# Shaping a nanobody against ribosome modulation factor

How does a binder cover a surface where greasy and polar side chains sit side by side? This largely helical site on ribosome modulation factor mixes aliphatic groups and tyrosine rings with an asparagine, an arginine and several acids. A partner has to bury the nonpolar parts while leaving the polar ones either paired or exposed to water.

Target sequence: MARDIKLGWDVESLNKAYRQGYMAAVMGMARERCPYRGEVVVAAWEAGWEDGEQALRQDAPGLSDRIA

Starting nanobody: EVQLVESGGGVVQPGGSLRLSCAASGFTLSNAVMYWYRQAAGIERELIASIYSNGLIIYVDSVKGRFTISRDNSENTMYLQMNSLRAEDTGLYYCARLAVYYPGGSPLNPDWKEYWGQGTLVTVSS

Modelled complex:
């Protein structure tokens, strides 16, 4: 009930969702396996997933010019 | 080298406005995950806003509707427009960039870091 309130997501929780999405992509999970519901948190998770997918394809050690 | 330089802080009356700038060098800001933090005296640094690589912008409830992030890609600069300022907004404001490193040479072992600027002081007082 209260756990599903979409308007209650704080910035730190959304940053955690971003990093979880990043790791999901790096670990080979499909985008469709996003564990969240709610437009905002899903968008944060998917942003991470896209960045992790790109990082995996680059197979780059160390620095990224764009982001993490 | 990555550098972030905040500016635009100052003294303003309650209800006033300020625009903070975060000039970035050493990376392309428009594709980065960027944050704004603030720190009041005696309190831990508070994350107040994020902009993600896909353009998603998120604010904490206490600033939502009053603060707006924007970017000027030609100047590699992020802004924080602060309106309707309140005494509780007083603090040192930092921008930050999220970075990831792979000390083992693989994205399977990421090491997350944040780079901060020196901060710019905002004082809201009557």
């Amino acid at each position: 009930m209260a756990r599903d309130i979409k308007l209650g997501w704080d910035v730190e929780s959304l940053n955690k969702a971003y990093r979880q999405g990043y790791m999901a992509a790096v670990m080979g999970m499909a985008r469709e396996r996003c564990p969240y519901r709610g437009e905002v948190v899903v968008a944060a998770w998917e942003a991470g997933w896209e960045d992790g997918e790109q990082a995996l394809r680059q197979d780059a050690p160390g620095l990224s010019d764009r982001i993490a | 080298e990555v550098q972030l330089v905040e500016s635009g802080g100052g003294v303003v009356q309650p209800g006033g406005s300020l625009r903070l700038s975060c000039a970035a060098s050493g990376f392309t800001l428009s594709n980065a995950v960027m944050y704004w933090y603030r720190q009041a005296a005696g309190i831990e640094r508070e994350l107040i806003a994020s902009i993600y690589s896909n353009g998603l912008i998120i604010y904490v409830d206490s600033v939502k509707g009053r603060f707006t992030i924007s970017r000027d890609n030609s100047e590699n600069t992020m802004y924080l427009q602060m309106n309707s300022l309140r005494a509780e907004d007083t603090g040192l404001y930092y921008c930050a960039r999220l970075a990831v490193y792979y000390p083992g040479g693989s994205p399977l072992n990421p090491d997350w870091k944040e780079y901060w600027g020196q901060g710019t002081l905002v004082t809201v007082s009557s």

All structures and binding effects described here are computed, and none is measured. Residues are numbered sequentially along each chain, without an antibody numbering scheme, and belong to the nanobody unless marked as the target's. CDR1, CDR2 and CDR3 are its binding loops. Each candidate is made from the current lead, the best design so far, and compared with it.

## S53K

What happens when lysine replaces serine 53 in CDR2?

Prediction: S53K is neutral, and the starting design remains the current lead. The serine's hydrogen bond to target D51 becomes a salt bridge with some added packing. The pose shifts, bringing Y101 against target D65 and L108 against target M27. The charge pair may only repay the cost of shedding water and ordering a flexible side chain.

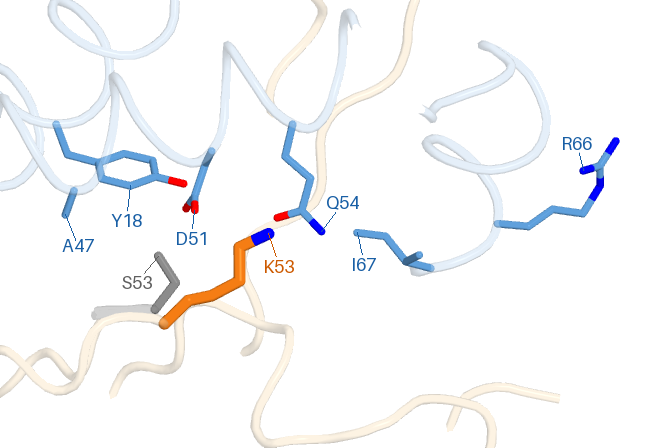
S53K, with the old side chain in gray, the new one in orange and target residues, including Y18, A47 and D51, in blue. Only one of the repeated predictions is pictured each time, with dashes for its possible hydrogen bonds; the text counts only contacts that most of the models share.

## A32Q

How does glutamine compare with alanine at position 32 in CDR1?

Prediction: The A32Q candidate is about as likely to bind, by the model, and is not kept. Neither residue holds a steady contact with the target. In a shifted pose, V100 meets target Y22 while L108 leaves target V26, changes that may offset each other.

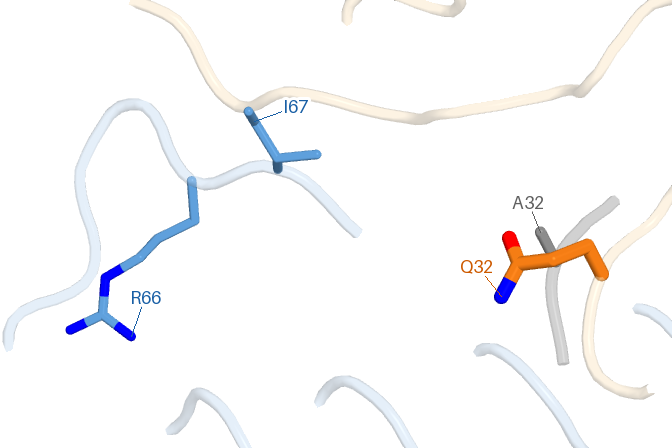
A32Q, shown with target R66 and I67.

## N31W and Y52V

What follows from pairing N31W in CDR1 with Y52V in CDR2?

Prediction: The pair is deleterious and is dropped. In the current lead, N31 only grazes target R66 and I67, whereas Y52 lies against target N15, Y18 and A44 and hydrogen-bonds to that helical surface. The candidate has no reliable pose. Removing the ring may leave a gap, but the added tryptophan could also be responsible.

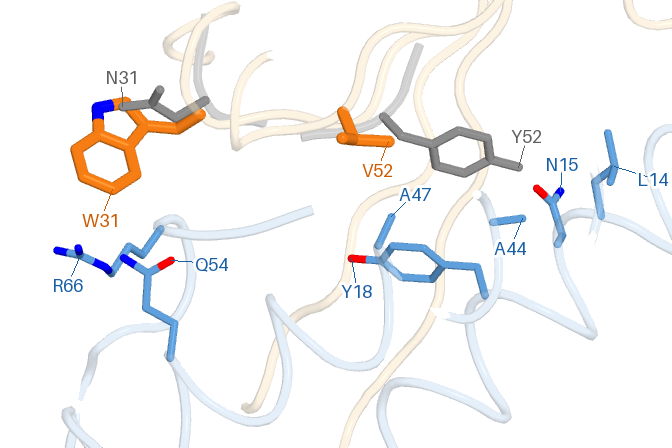
Y52V and N31W, with target residues including N15, Y18, A44 and R66.

## Y52F

What if Y52 in CDR2 becomes phenylalanine?

Prediction: Y52F makes the nanobody more likely to bind, by the model, and this candidate becomes the current lead. Tyrosine's hydrogen bonds to target N15 and to the backbone of target L14 and N15 disappear. The ring keeps its packing partners and adds target L14 and A47, which suggests that this patch suits a plain aromatic ring better than one with a hydroxyl to bury.

The pose also moves, and this may contribute. V33 gains packing and a backbone hydrogen bond with target A68, V100 reaches target Y22, and L108 loses target V26.

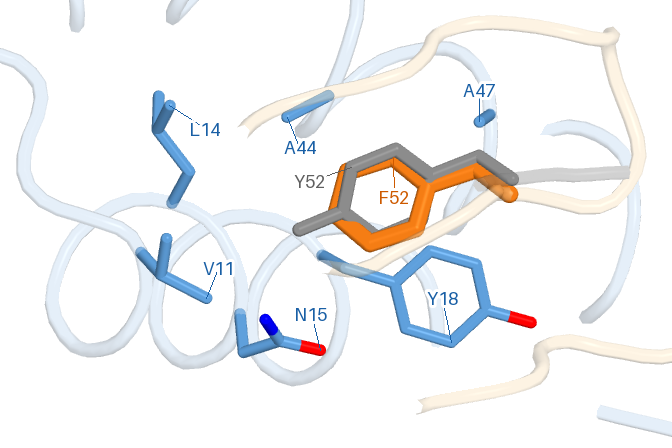
Y52F among target L14, N15, Y18, A44 and A47.

## V100Y

How does the design fare with tyrosine in place of valine 100 in CDR3?

Prediction: V100Y is deleterious, so valine stays. Both residues rest on target Y22. Nearby, L108 gains target V26 and P110 gains target Y22, while Y101 loses target D65 and W112 loses target M23. The larger side chain may rearrange the loop without finding a new partner of its own.

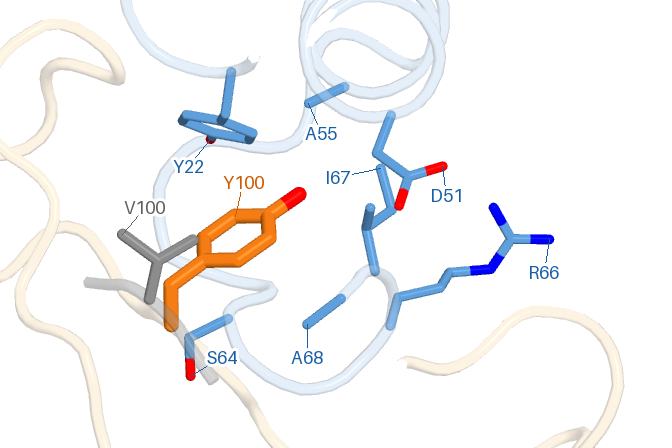
V100Y, with target residues including Y22, S64 and I67.

## N31F

What does phenylalanine do at position 31 in CDR1?

Prediction: The effect of N31F is neutral, and the current lead is unchanged. Asparagine only brushes target I67 and A68, and phenylalanine finds no lasting partner. V33 loses its contacts with target A68 and F52 loses target L14, which suggests that these particular contacts are dispensable.

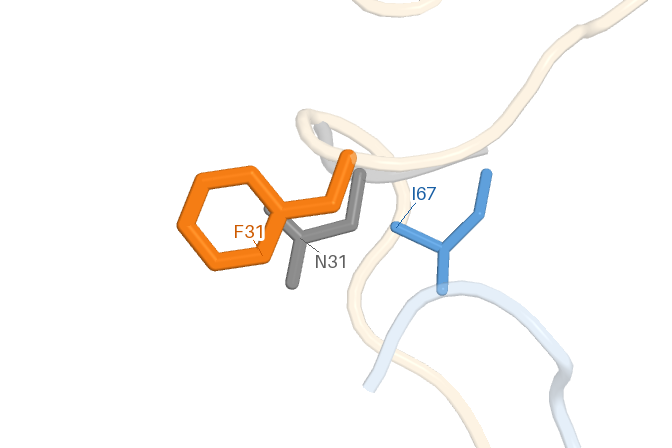
N31F, shown with target I67.

## I58V

What comes of shortening isoleucine 58 in CDR2 to valine?

Prediction: I58V is beneficial and is carried forward. Valine touches target V11 and L14, just as isoleucine does. Elsewhere, packing is lost between V33 and target A68, Y102 and target G62, and W112 and target M23. The contacts do not explain the gain, though the smaller side chain may sit more easily on this aliphatic patch.

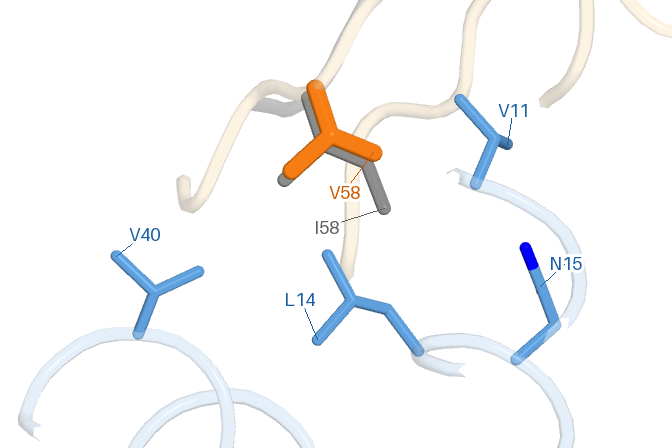
I58V near target V11, L14, N15 and V40.

## V33L and Y35N

How do the CDR1 mutations V33L and Y35N act together?

Prediction: With both, the candidate is more likely to bind, by the model, and takes over as the current lead. L33 keeps valine's contact with target Y18 and extends to target N15. N35 hydrogen-bonds to target N15 as the tyrosine does, but without pressing a ring against it. F52 trades target N15 for target A47, and P107 leaves target V26.

Leucine may take over the packing around the target's asparagine while a compact amide serves its polar end. Neither mutation can be credited alone.

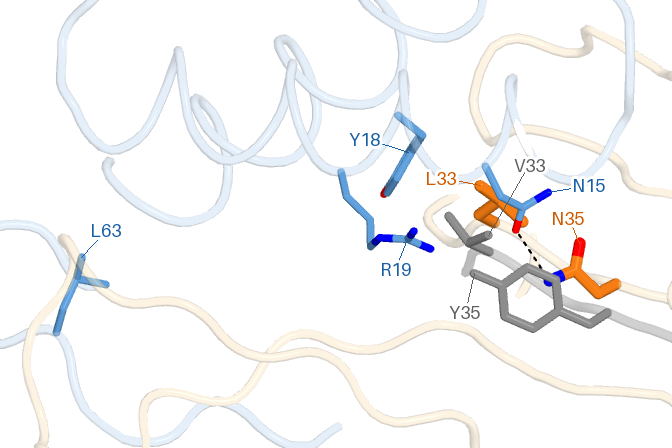
V33L and Y35N, with target N15, Y18, R19 and L63.

## R97W

What is the effect of exchanging arginine 97 in CDR3 for tryptophan?

Prediction: R97W is neutral and is not adopted. Neither side chain engages the target steadily, which may be why so large a chemical change matters so little. Elsewhere, F52 regains target N15 and loses target A47, and L98 comes away from target Y18.

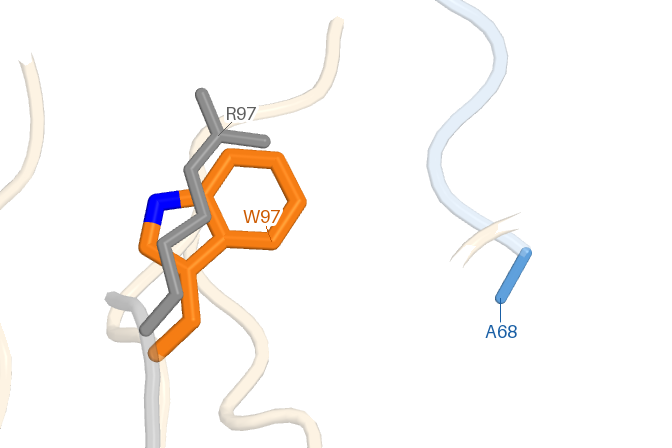
R97W, shown with target A68.

## S53F

What if serine 53 in CDR2 becomes phenylalanine?

Prediction: S53F leaves the nanobody far less likely to bind, by the model, and serine is retained. Phenylalanine cannot supply serine's hydrogen bond to target D51, and the candidate cannot be placed on the target with confidence. Since the long lysine is tolerated here, the likely trouble is a rigid, nonpolar ring crowding a carboxylate that needs a polar partner.

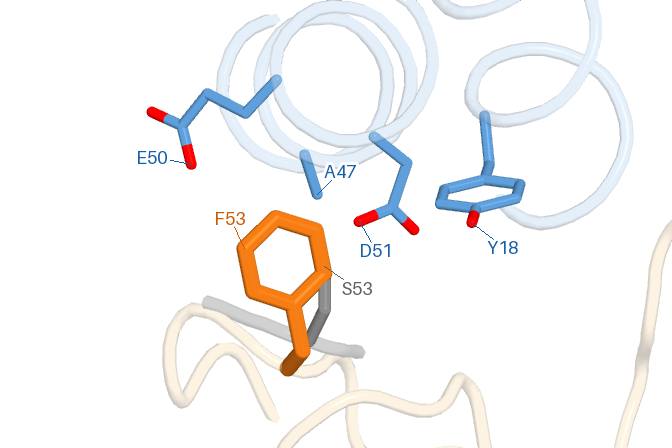
S53F, with target Y18, A47, E50 and D51.

## Y102I

How does isoleucine compare with tyrosine at position 102 in CDR3?

Prediction: Y102I is beneficial and joins the current lead. Tyrosine merely skims target Y22 and the target loop from L63 to R66, whereas isoleucine settles against target M23 and L63. P107 also gains target M27, and W112 regains target M23. An aliphatic side chain plausibly matches this methionine and leucine surface better and helps seat the rest of CDR3.

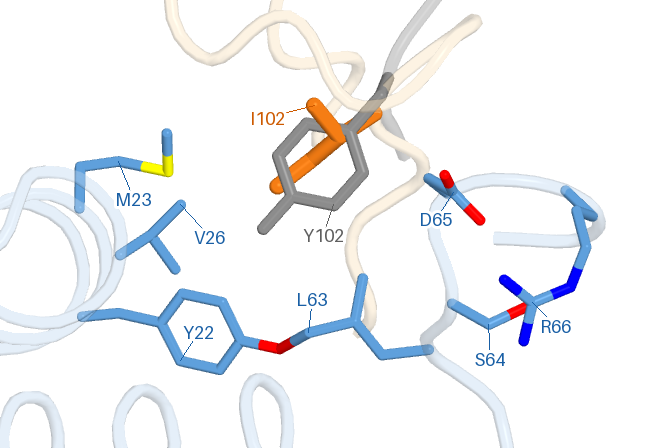
Y102I, with target residues including Y22, M23, V26 and L63.

## L56N

What happens when asparagine replaces leucine 56 in CDR2?

Prediction: L56N is strongly deleterious and is discarded. Leucine covers target A43 and A44, while the asparagine candidate yields no dependable pose. The two side chains are similar in size, so polarity is the probable cause: alanine methyl groups offer an amide nothing in return for the water it gives up.

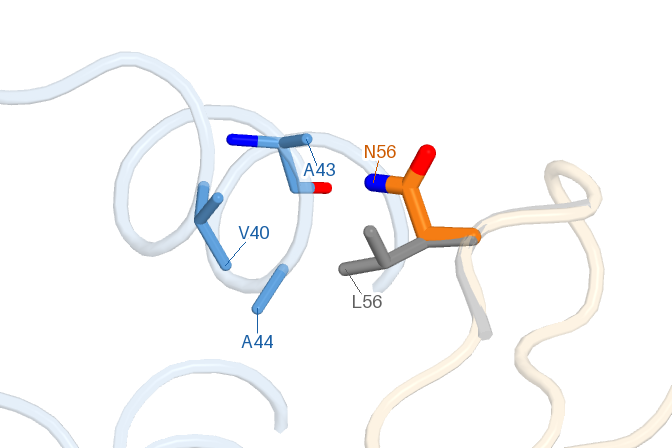
L56N, laid onto the earlier design's pose, with target V40, A43 and A44.

## L56F

And what happens with phenylalanine at position 56?

Prediction: The L56F candidate is less likely to bind, by the model, so leucine remains. The ring keeps target A43 but contacts target V40 instead of A44, and Y101 picks up target D65. The penalty is smaller than with asparagine, suggesting that nonpolar character matters most here and that leucine's shape adds to it.

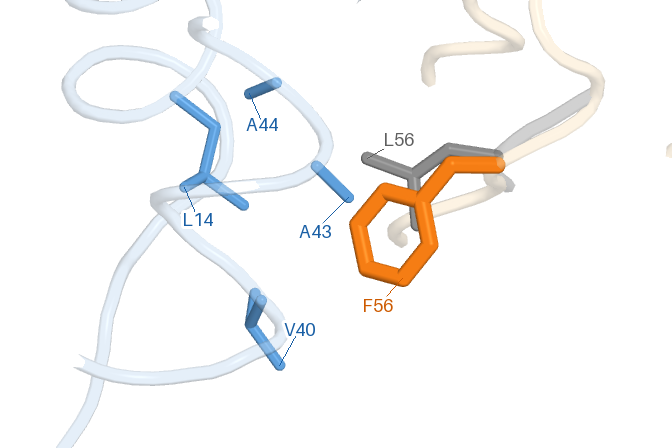
L56F near target L14, V40, A43 and A44.

## N35Y and K113Y

What results from N35Y in CDR1 combined with K113Y in CDR3?

Prediction: The combination is deleterious, and neither mutation is kept. The restored Y35 preserves the hydrogen bond to target N15 and adds packing there, but the pose shifts and I102 loses target L63. Position 113 has no stable target contact in either form. The result fits a preference for the smaller residue at 35, although an indirect effect of K113Y cannot be excluded.

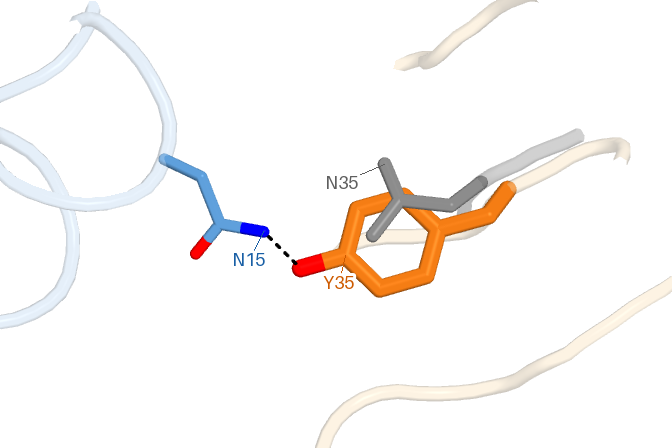
N35Y, shown with target N15.

## Y101S

What does swapping tyrosine 101 in CDR3 for serine do?

Prediction: Y101S leaves the design about as likely to bind, by the model, and the current lead keeps its tyrosine. The ring leans on target I67, while serine makes only glancing contact with target D65. That packing against the target's tail appears to contribute little.

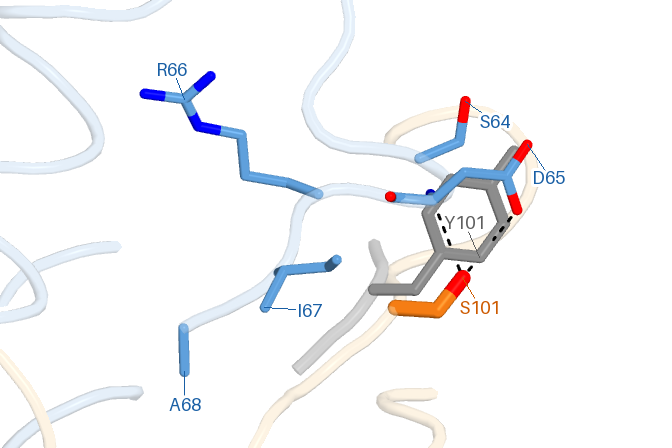
Y101S, with the target segment from S64 to A68.

## Y59L and L98K

How does the design respond to Y59L in CDR2 together with L98K in CDR3?

Prediction: This candidate is far less likely to bind, by the model, and is set aside. Position 59 has only marginal contact with target V11 before and after. L98 lies against target Y18 and R19, whereas K98 keeps only the arginine and brings a positive charge close to it. I102 also loses target M23, and P107 loses target M27. Charge repulsion and lost packing make L98K the likelier cause, though it is not tested alone.

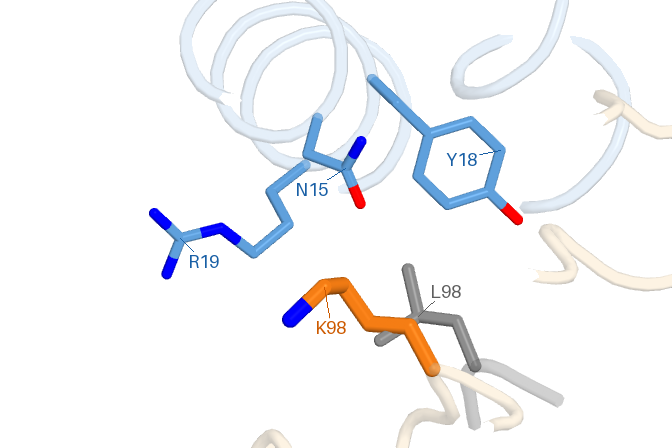
L98K, with target N15, Y18 and R19.

## V58L

What if valine 58 in CDR2 becomes leucine?

Prediction: V58L is deleterious, and valine stays. Leucine touches the same target residues, V11 and L14, but the pose shifts. The contacts alone do not account for the loss. Because valine also outperforms isoleucine, the space may simply suit a side chain one carbon smaller.

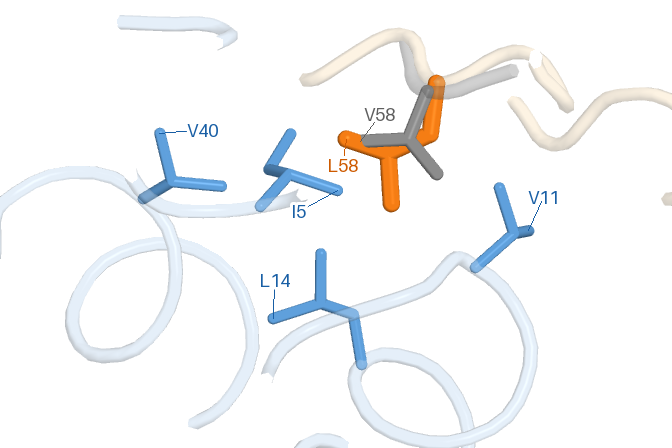
V58L near target I5, V11, L14 and V40.

## The resulting design

The best design is the Y102I candidate, which carries V33L, Y35N, Y52F, I58V and Y102I. By the model, it is far more likely to bind than the starting nanobody, and its interface is predicted with confidence.

Final sequence: EVQLVESGGGVVQPGGSLRLSCAASGFTLSNALMNWYRQAAGIERELIASIFSNGLIVYVDSVKGRFTISRDNSENTMYLQMNSLRAEDTGLYYCARLAVYIPGGSPLNPDWKEYWGQGTLVTVSS

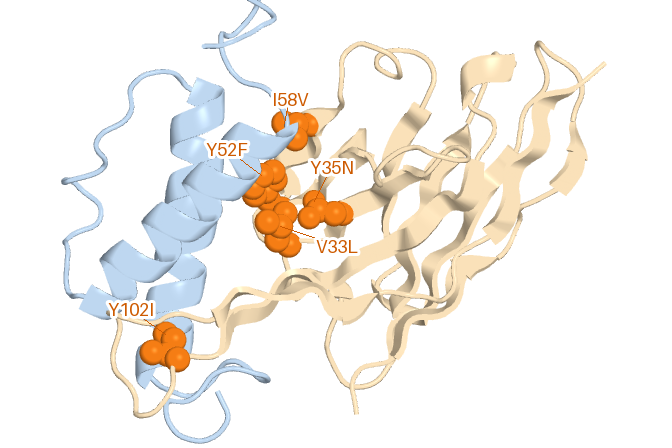
The whole final complex, with the target in pale blue, the binder in pale orange and the side chains that differ from the start as orange spheres.

## What does this target want from a binder?

The predictions favor well-fitted nonpolar side chains in CDR2: phenylalanine at 52 against target L14, Y18, A44 and A47, leucine at 56 over target A43 and A44, and valine at 58 beside target V11 and L14. In CDR3, they favor valine at 100 on target Y22 and isoleucine at 102 on target M23 and L63. L98 and W112 cover target Y18 and R19, and framework residues L47 and V60 cover target V11, though of these four only L98 is varied.

The favored design also pairs the site's polar groups. Target D51 accepts serine or lysine at 53, and target N15 takes hydrogen bonds from N35 and S50, with L33 alongside. The support for L33 and N35 applies to them as a pair.

The predictions argue against an aromatic ring at 53, 56 or 100, an amide at 56, a larger aliphatic residue at 58 and, probably, a positive charge at 98 next to target R19. The single mutations tried at 31, 32, 97 and 101 make little predicted difference.